# A nanobody against a Clostridioides cupin domain

An arginine on a loop of the target, a cupin domain-containing protein from an unclassified Clostridioides, lay where the first and third binding loops (CDR1 and CDR3) of a 118-residue nanobody met. All structures and verdicts on binding here were computed, and none was checked by experiment.

Target sequence: MVEQIFKLSVPNNERIVKKVISHEDFSYLQIVLNKGDKLAKYLSNANTYITVVRGTLSICLGKQEIHQYNAGILLKIPINTKIDVKNLHDDVLELIVIKVPVS

Starting nanobody: EVQLVESGGGLVQPGGSLRLSCTASGMTIDSYTMGWYRQAPGNQRELAATIHVLWGTNYADSVKGRFTISRDKNTVYLQMNSLKPEDTAVYYCHLDGGRVSGGDDDYWGQGTQVTVSS

Residues are numbered sequentially along each chain, without an antibody numbering scheme. At the start, the binder's CDR1 lay against target Arg15 and Val17, CDR2 reached target Leu29, Ile31, Tyr42 and Lys99, and CDR3 followed the target loop from Lys35 to Ala40. Each mutant was made from, and compared with, the best design up to that point, called the parent sequence.

## The tips of CDR3 and CDR2

The first mutation was V100N. Binder Val100 had formed a backbone hydrogen bond with target Gly36 and rested against Lys38, Lys86 and Leu88. The mutant was far less likely to bind, by the model, and was dropped. No reliable placement emerged for it. A polar amide probably made a poor partner for the leucine and the hydrocarbon stems of the lysines.

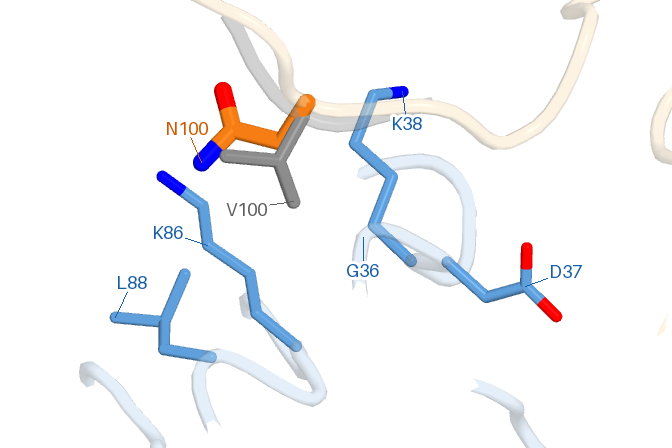
V100N is shown near target Gly36, Lys38, Lys86 and Leu88, with the old side chain gray, the new one orange and target residues blue. In every panel, a dashed line is a polar contact in that particular model; the text counts only contacts that most of the models share.

L54I and W55D came together in CDR2. Binder Leu54 had touched target Leu29, Ile31 and Leu39, while Trp55 lay against Tyr42, Thr48, Ile83 and Lys99. This pair was predicted to bind better and became the parent sequence. Ile54 kept a nonpolar footing on Ile31, Leu39 and Tyr42, while Asp55 hydrogen-bonded to Asn45 and formed a salt bridge with Lys99. An acid plausibly suited this lysine-bearing edge, although neither mutation was tested alone.

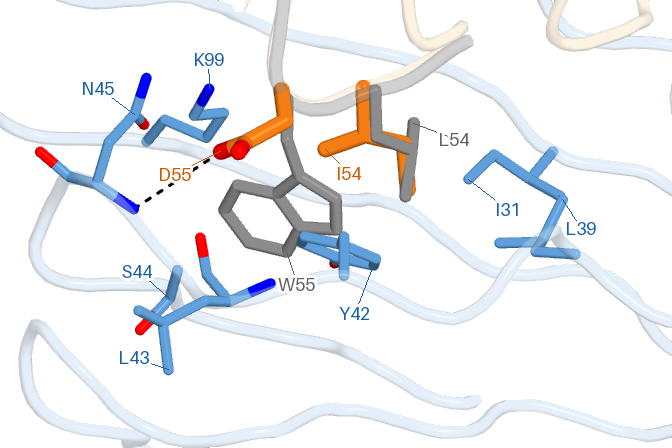
W55D and L54I are shown with target Ile31, Leu39, Tyr42, Asn45 and Lys99.

## The surroundings of target Arg15

D30T and Y32W altered CDR1, where Asp30 had grazed target Val17 and Tyr32 had leaned on Arg15. The mutant scored below the parent sequence and was set aside. Thr30 made no lasting contact. Trp32 still met Arg15, but the backbone of binder Gly98 lost its hydrogen bond to that arginine, so the larger ring may have disturbed the junction of the two loops.

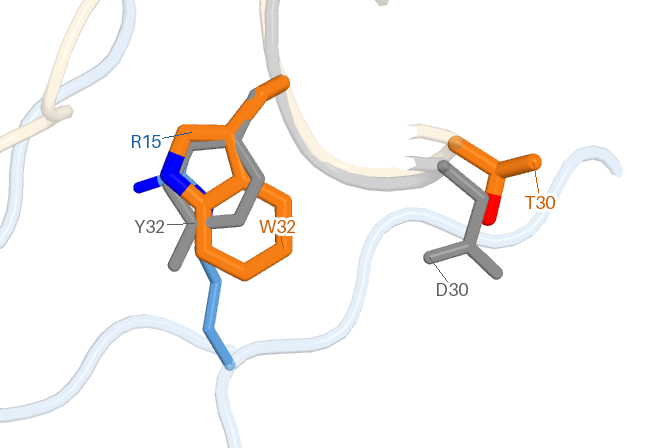
Y32W and D30T are shown with target Arg15.

Y32D exchanged the same tyrosine, the neighbor of target Arg15, for an acid. The result was expected to be a much weaker binder and was discarded. The model could not settle on a complex. Opposite charge was evidently not enough, perhaps because a short aspartate lacks the broad face that tyrosine offers an arginine.

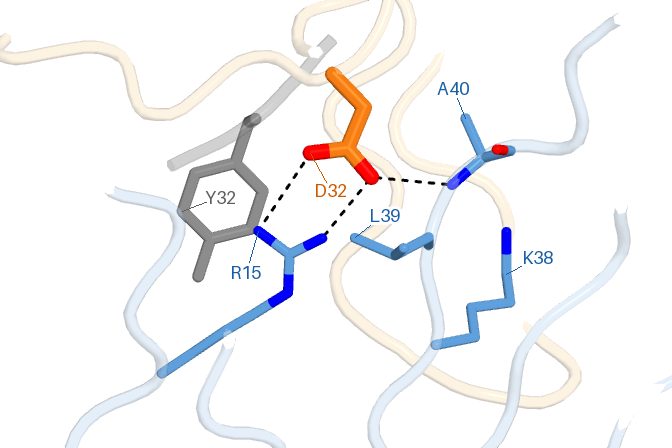
Y32D is shown near target Arg15, Lys38, Leu39 and Ala40.

The next mutant combined D30S, G56Q, G98E and S101T. Binder Asp30 had only brushed target Val17, Gly56 and Ser101 had no stable partners, and Gly98 had used its backbone to bond with Arg15 and Lys38. The combination scored above the parent sequence and replaced it.

Glu98 kept the backbone bond to Lys38, formed a salt bridge with Arg15 and hydrogen-bonded to the backbone of Ala40. Gln56 reached Asn45 and the backbone of Leu43, whereas Ser30 and Thr101 added no contacts. Nearby, binder Ile54 shifted from Ile31 and Leu39 toward Leu29, and Asp55 met Lys19. Giving the two glycine positions polar side chains probably helped, but the credit could not be divided.

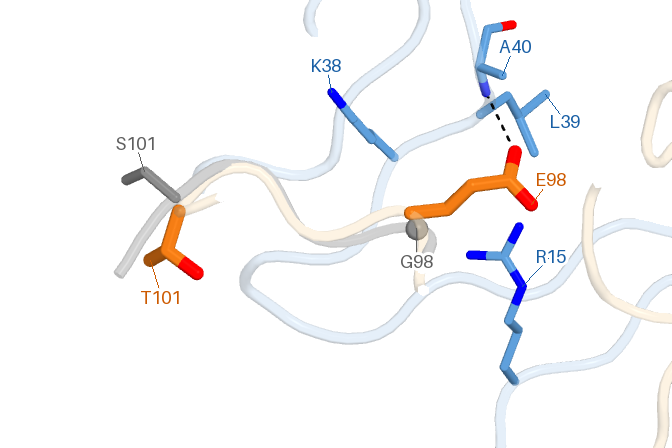
G98E and S101T are shown with target Arg15, Lys38, Leu39 and Ala40.

## The target's Val17 strand and Gly36 loop

S30Y, S31Y, T33I and R99T were introduced at once. Binder Ser30 had skimmed target Val17, Ser31 had met Arg15 and Val17, and Thr33 had touched Ala40. Arg99 had paired with Asp37 and bonded to the backbone of Lys35. Predicted binding was far worse, and the set was abandoned. With no dependable structure, crowding in CDR1 and loss of the salt bridge both remained possible causes.

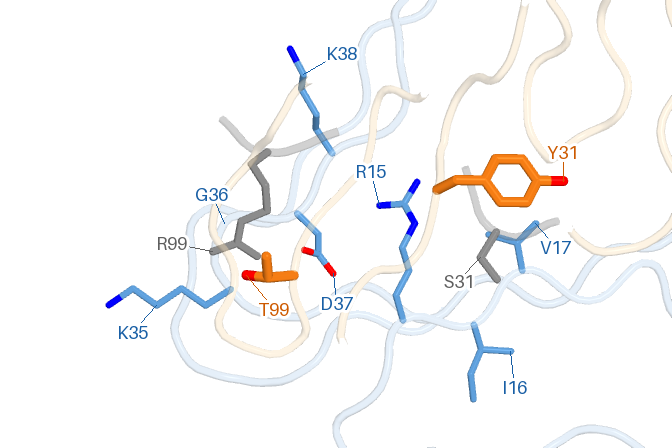
S31Y and R99T are overlaid on the parent's pose, near target Arg15, Val17, Lys35 and Asp37.

R99P changed only the binder arginine that had engaged target Lys35, Gly36 and Asp37. By the model, this mutant was much less likely to bind, so the arginine stayed. Its position on the target was unresolved. Proline removes the positive charge and restricts the backbone, and either effect could have unseated CDR3.

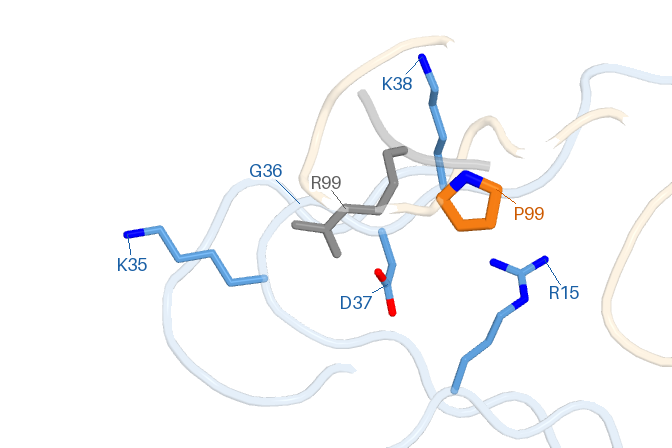
R99P is shown beside target Lys35, Gly36 and Asp37.

S31T added a methyl group to binder Ser31, which had touched target Arg15 and Val17 and bonded to Arg15 through its backbone. It was predicted to bind worse and was not kept. Thr31 retained the hydrogen bond and the Val17 contact but no longer nestled against Arg15, suggesting little room for a branched side chain.

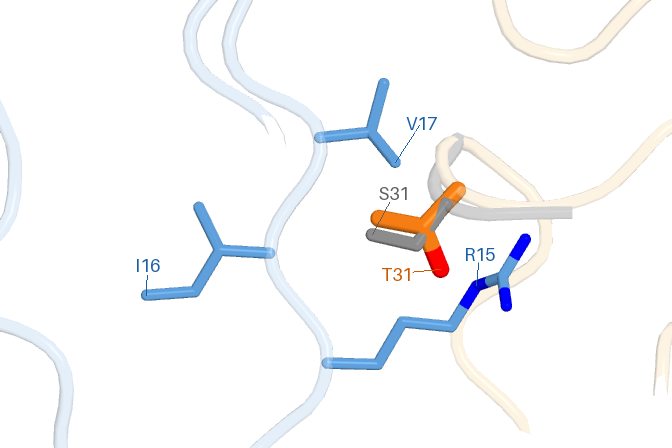
S31T is shown with target Arg15, Ile16 and Val17.

S31F and V53W placed aromatic rings at binder Ser31, beside target Arg15 and Val17, and at Val53, which had contacted Val17 and Leu39. The mutant scored far below the parent sequence and went no further. No convincing complex was found. Both rings were introduced next to Val17, where they may have held the binder away from the strand.

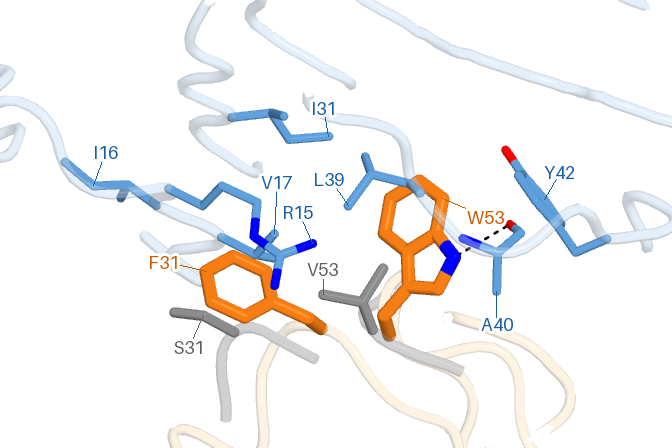
V53W and S31F are shown with target Arg15, Val17, Leu39 and Tyr42.

## The middle of the site and its flanks

Y32F, I54L, R99Y and V100I spanned all three loops. Binder Tyr32 had touched target Arg15, and Ile54 had touched Leu29, Tyr42 and Lys99. Arg99 had paired with Asp37, and Val100 had sat against Gly36, Lys86 and Leu88. The model expected a far weaker binder, and the parent sequence stood. The binding arrangement was uncertain. R99Y, the least conservative mutation, was a reasonable suspect because tyrosine cannot form the salt bridge.

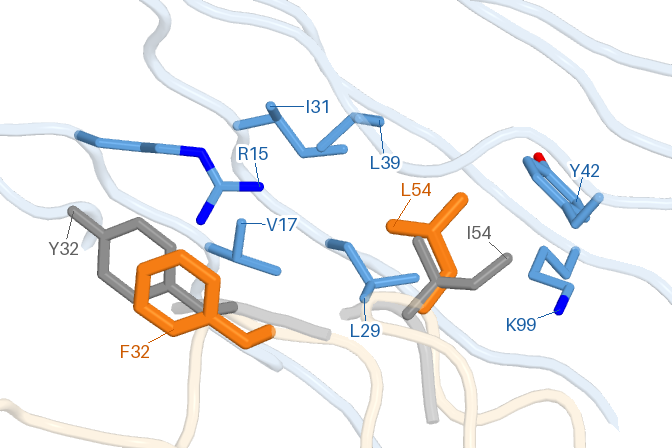
I54L and Y32F are shown with target Arg15, Leu29, Tyr42 and Lys99.

T33E lengthened and charged binder Thr33, whose partner had been target Ala40. This mutant was predicted to bind far worse and was rejected. Glu33 still touched Ala40, so the contacts did not explain the drop. One possibility was the cost of burying an acid near binder Glu98, which also lay against Ala40.

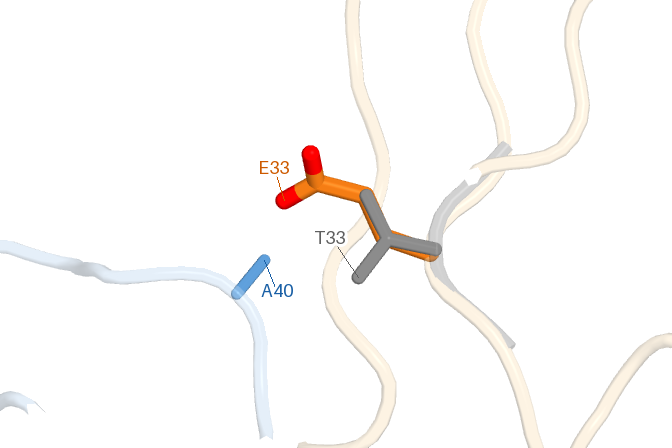
T33E is shown beside target Ala40.

V53A shortened the binder valine that had rested on target Val17 and Leu39. The mutant was more likely to bind, by the model, and became the parent sequence. Ala53 gave up Leu39, kept Val17 and gained a backbone hydrogen bond to Lys19. Binder Ser31 also bonded to the backbone of Val17, and Gln56 to target Lys99, although Ile54 lost touch with that lysine. The smaller side chain seemingly let the loops settle closer to the strand.

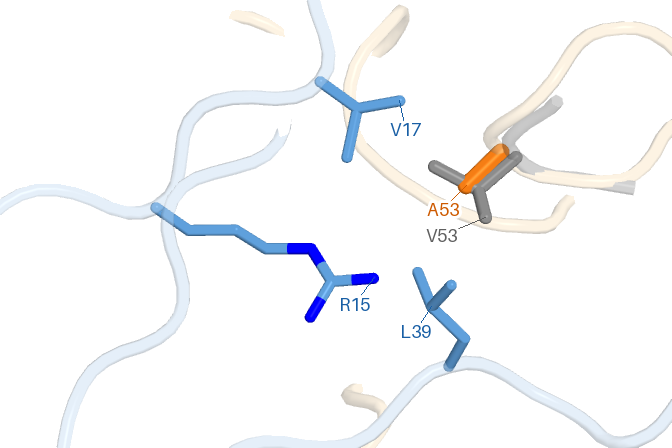
V53A is shown with target Arg15, Val17 and Leu39.

V100I added a carbon to the binder valine beside target Gly36, Lys86 and Leu88. It scored about level with the parent sequence, which was retained. Ile100 preserved those contacts and the backbone bond, and also touched Asp37. Together with V100N, this suggested that nonpolar character mattered more here than a small difference in size.

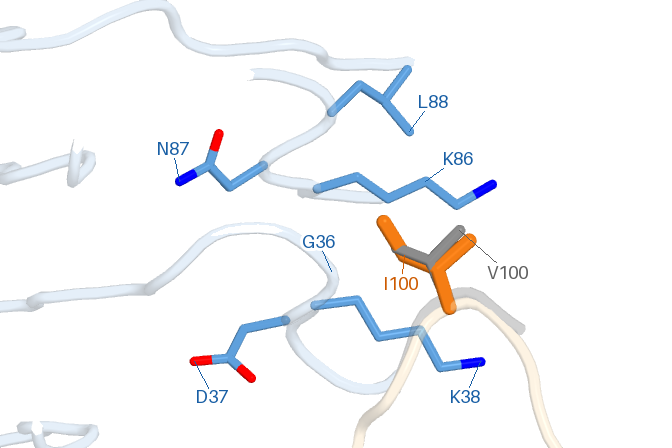
V100I is shown with target Gly36, Asp37, Lys86 and Leu88.

## The basic residues around the site

S31Y was paired with E98R. Binder Ser31 had hydrogen-bonded to target Arg15 and Val17, while Glu98 had formed a salt bridge with Arg15 and lain along Lys38, Leu39 and Ala40. The pair was expected to be a much weaker binder and was dropped. Arg98 kept only the backbone bond to Lys38. Tyr31 reached Ile16 but lost the bond to Val17, and binder Ser30 and Ala53 lost their backbone bonds to Lys19. Repulsion from Arg15 and a bulky ring against the strand could both have contributed.

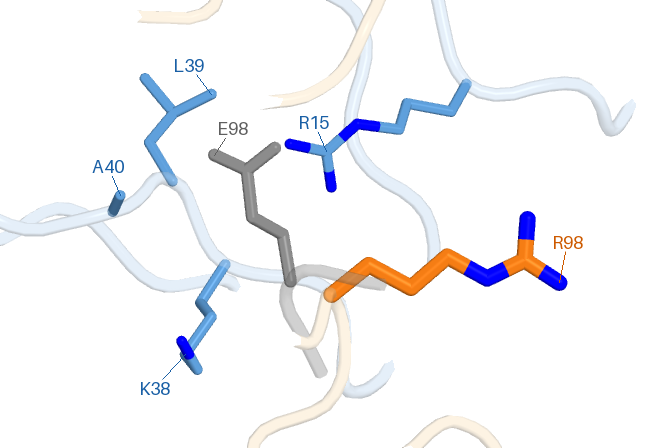
E98R is shown with target Arg15, Lys38, Leu39 and Ala40.

Another mutant carried S30G, I54Y, R99E and V100L. The backbone of binder Ser30 had bonded to target Lys19, Ile54 had touched Leu29 and Tyr42, Arg99 had paired with Asp37, and Val100 had met Lys86 and Leu88. It scored far below the parent sequence and was discarded. The model gave no trustworthy placement. An acid facing Asp37 was a likely liability, though the other mutations could not be cleared.

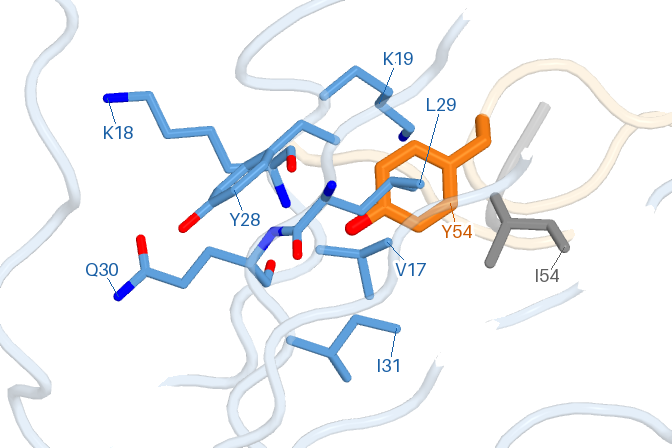
I54Y is overlaid on the parent's pose, near target Val17, Lys19, Leu29 and Ile31.

Y32F, T33A, D55T and V100K followed. Binder Tyr32 had contacted target Arg15, Thr33 had contacted Ala40, Asp55 had by now formed a salt bridge with Lys19, and Val100 had adjoined Lys86 and Leu88. Binding was far less likely, by the model, and none was adopted. No clear complex formed. Removing an acid from one target lysine while placing a positive charge beside another may have been costly.

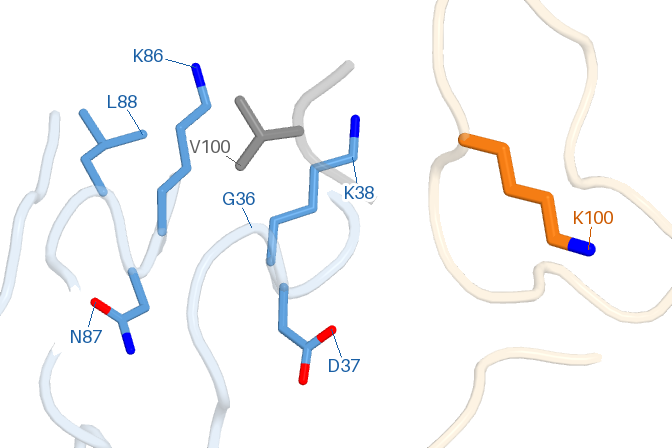
V100K is overlaid on the parent's pose, near target Gly36, Lys38, Lys86 and Leu88.

## CDR2 and the CDR3 edge

Q56G was combined with R99P. Binder Gln56 had engaged target Leu43, Asn45 and Lys99, and Arg99 had held Lys35 and Asp37. The mutant was predicted to bind far worse and was left behind. It could not be placed with confidence. Since R99P alone had done the same to an earlier parent, this revealed little about Gln56.

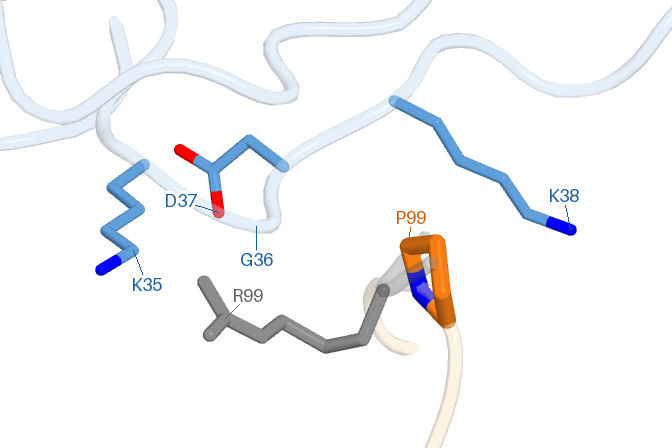
R99P is overlaid on the parent's pose, beside target Lys35, Gly36 and Asp37.

S30D, I54L, D55F and V100A were also tried together. Binder Ser30 and Asp55 had both engaged target Lys19, Ile54 had touched Leu29 and Tyr42, and Val100 had touched Gly36, Lys86 and Leu88. This mutant scored below the parent sequence and was not carried forward.

The nanobody shifted on the target. Asp30 paired with Arg15, Leu54 added Ile31 and Leu39, and Phe55 lay against Lys19 and Leu29 without a salt bridge. Ala100 lost steady contact, and Ser31 moved from Arg15 and Val17 to Leu39 and Ala40. The new contacts apparently did not repay the lost anchors.

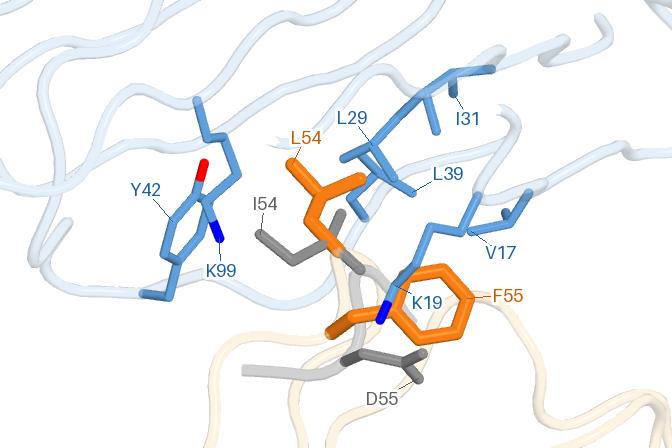
I54L and D55F are shown with target Lys19, Leu29, Ile31, Leu39 and Tyr42.

## What the target wants from a binder

The best design was the parent sequence established by V53A, which also carried D30S, L54I, W55D, G56Q, G98E and S101T. It was predicted to bind far better than the starting nanobody, with a confidently modelled interface.

Final nanobody: EVQLVESGGGLVQPGGSLRLSCTASGMTISSYTMGWYRQAPGNQRELAATIHAIDQTNYADSVKGRFTISRDKNTVYLQMNSLKPEDTAVYYCHLDGERVTGGDDDYWGQGTQVTVSS

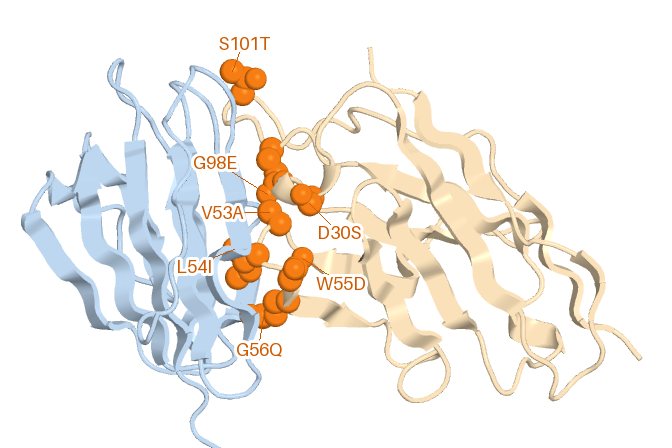
The final complex is shown with the target pale blue, the binder pale orange and side chains that differ from the start as orange spheres.

The predictions favored a CDR3 matched to the target's charges: binder Glu98 for Arg15 and Arg99 for Asp37, followed by valine or isoleucine at position 100 against Lys86 and Leu88. Along the target's Val17 strand they favored small side chains, Ser31 and Ala53, which appeared to leave room for hydrogen bonds involving the backbone. Binder Tyr32 suited Arg15, and Thr33 suited Ala40, whose backbone also bonded to the unmutated His52.

In CDR2, the preferred combination was nonpolar Ile54 against target Leu29 and Tyr42, acidic Asp55 near Lys19, and polar Gln56 toward Leu43 and Lys99. These, like Glu98, arrived in groups, so their individual worth remained uncertain. Binder Arg71 sat near the like-charged target Lys19 and was never varied.

The single mutations argued against acids at binder positions 32 and 33, branching at 31, proline at 99 and asparagine at 100. Less directly, the combined mutants argued against large rings beside target Val17 and against like charges facing Arg15, Asp37 or Lys86.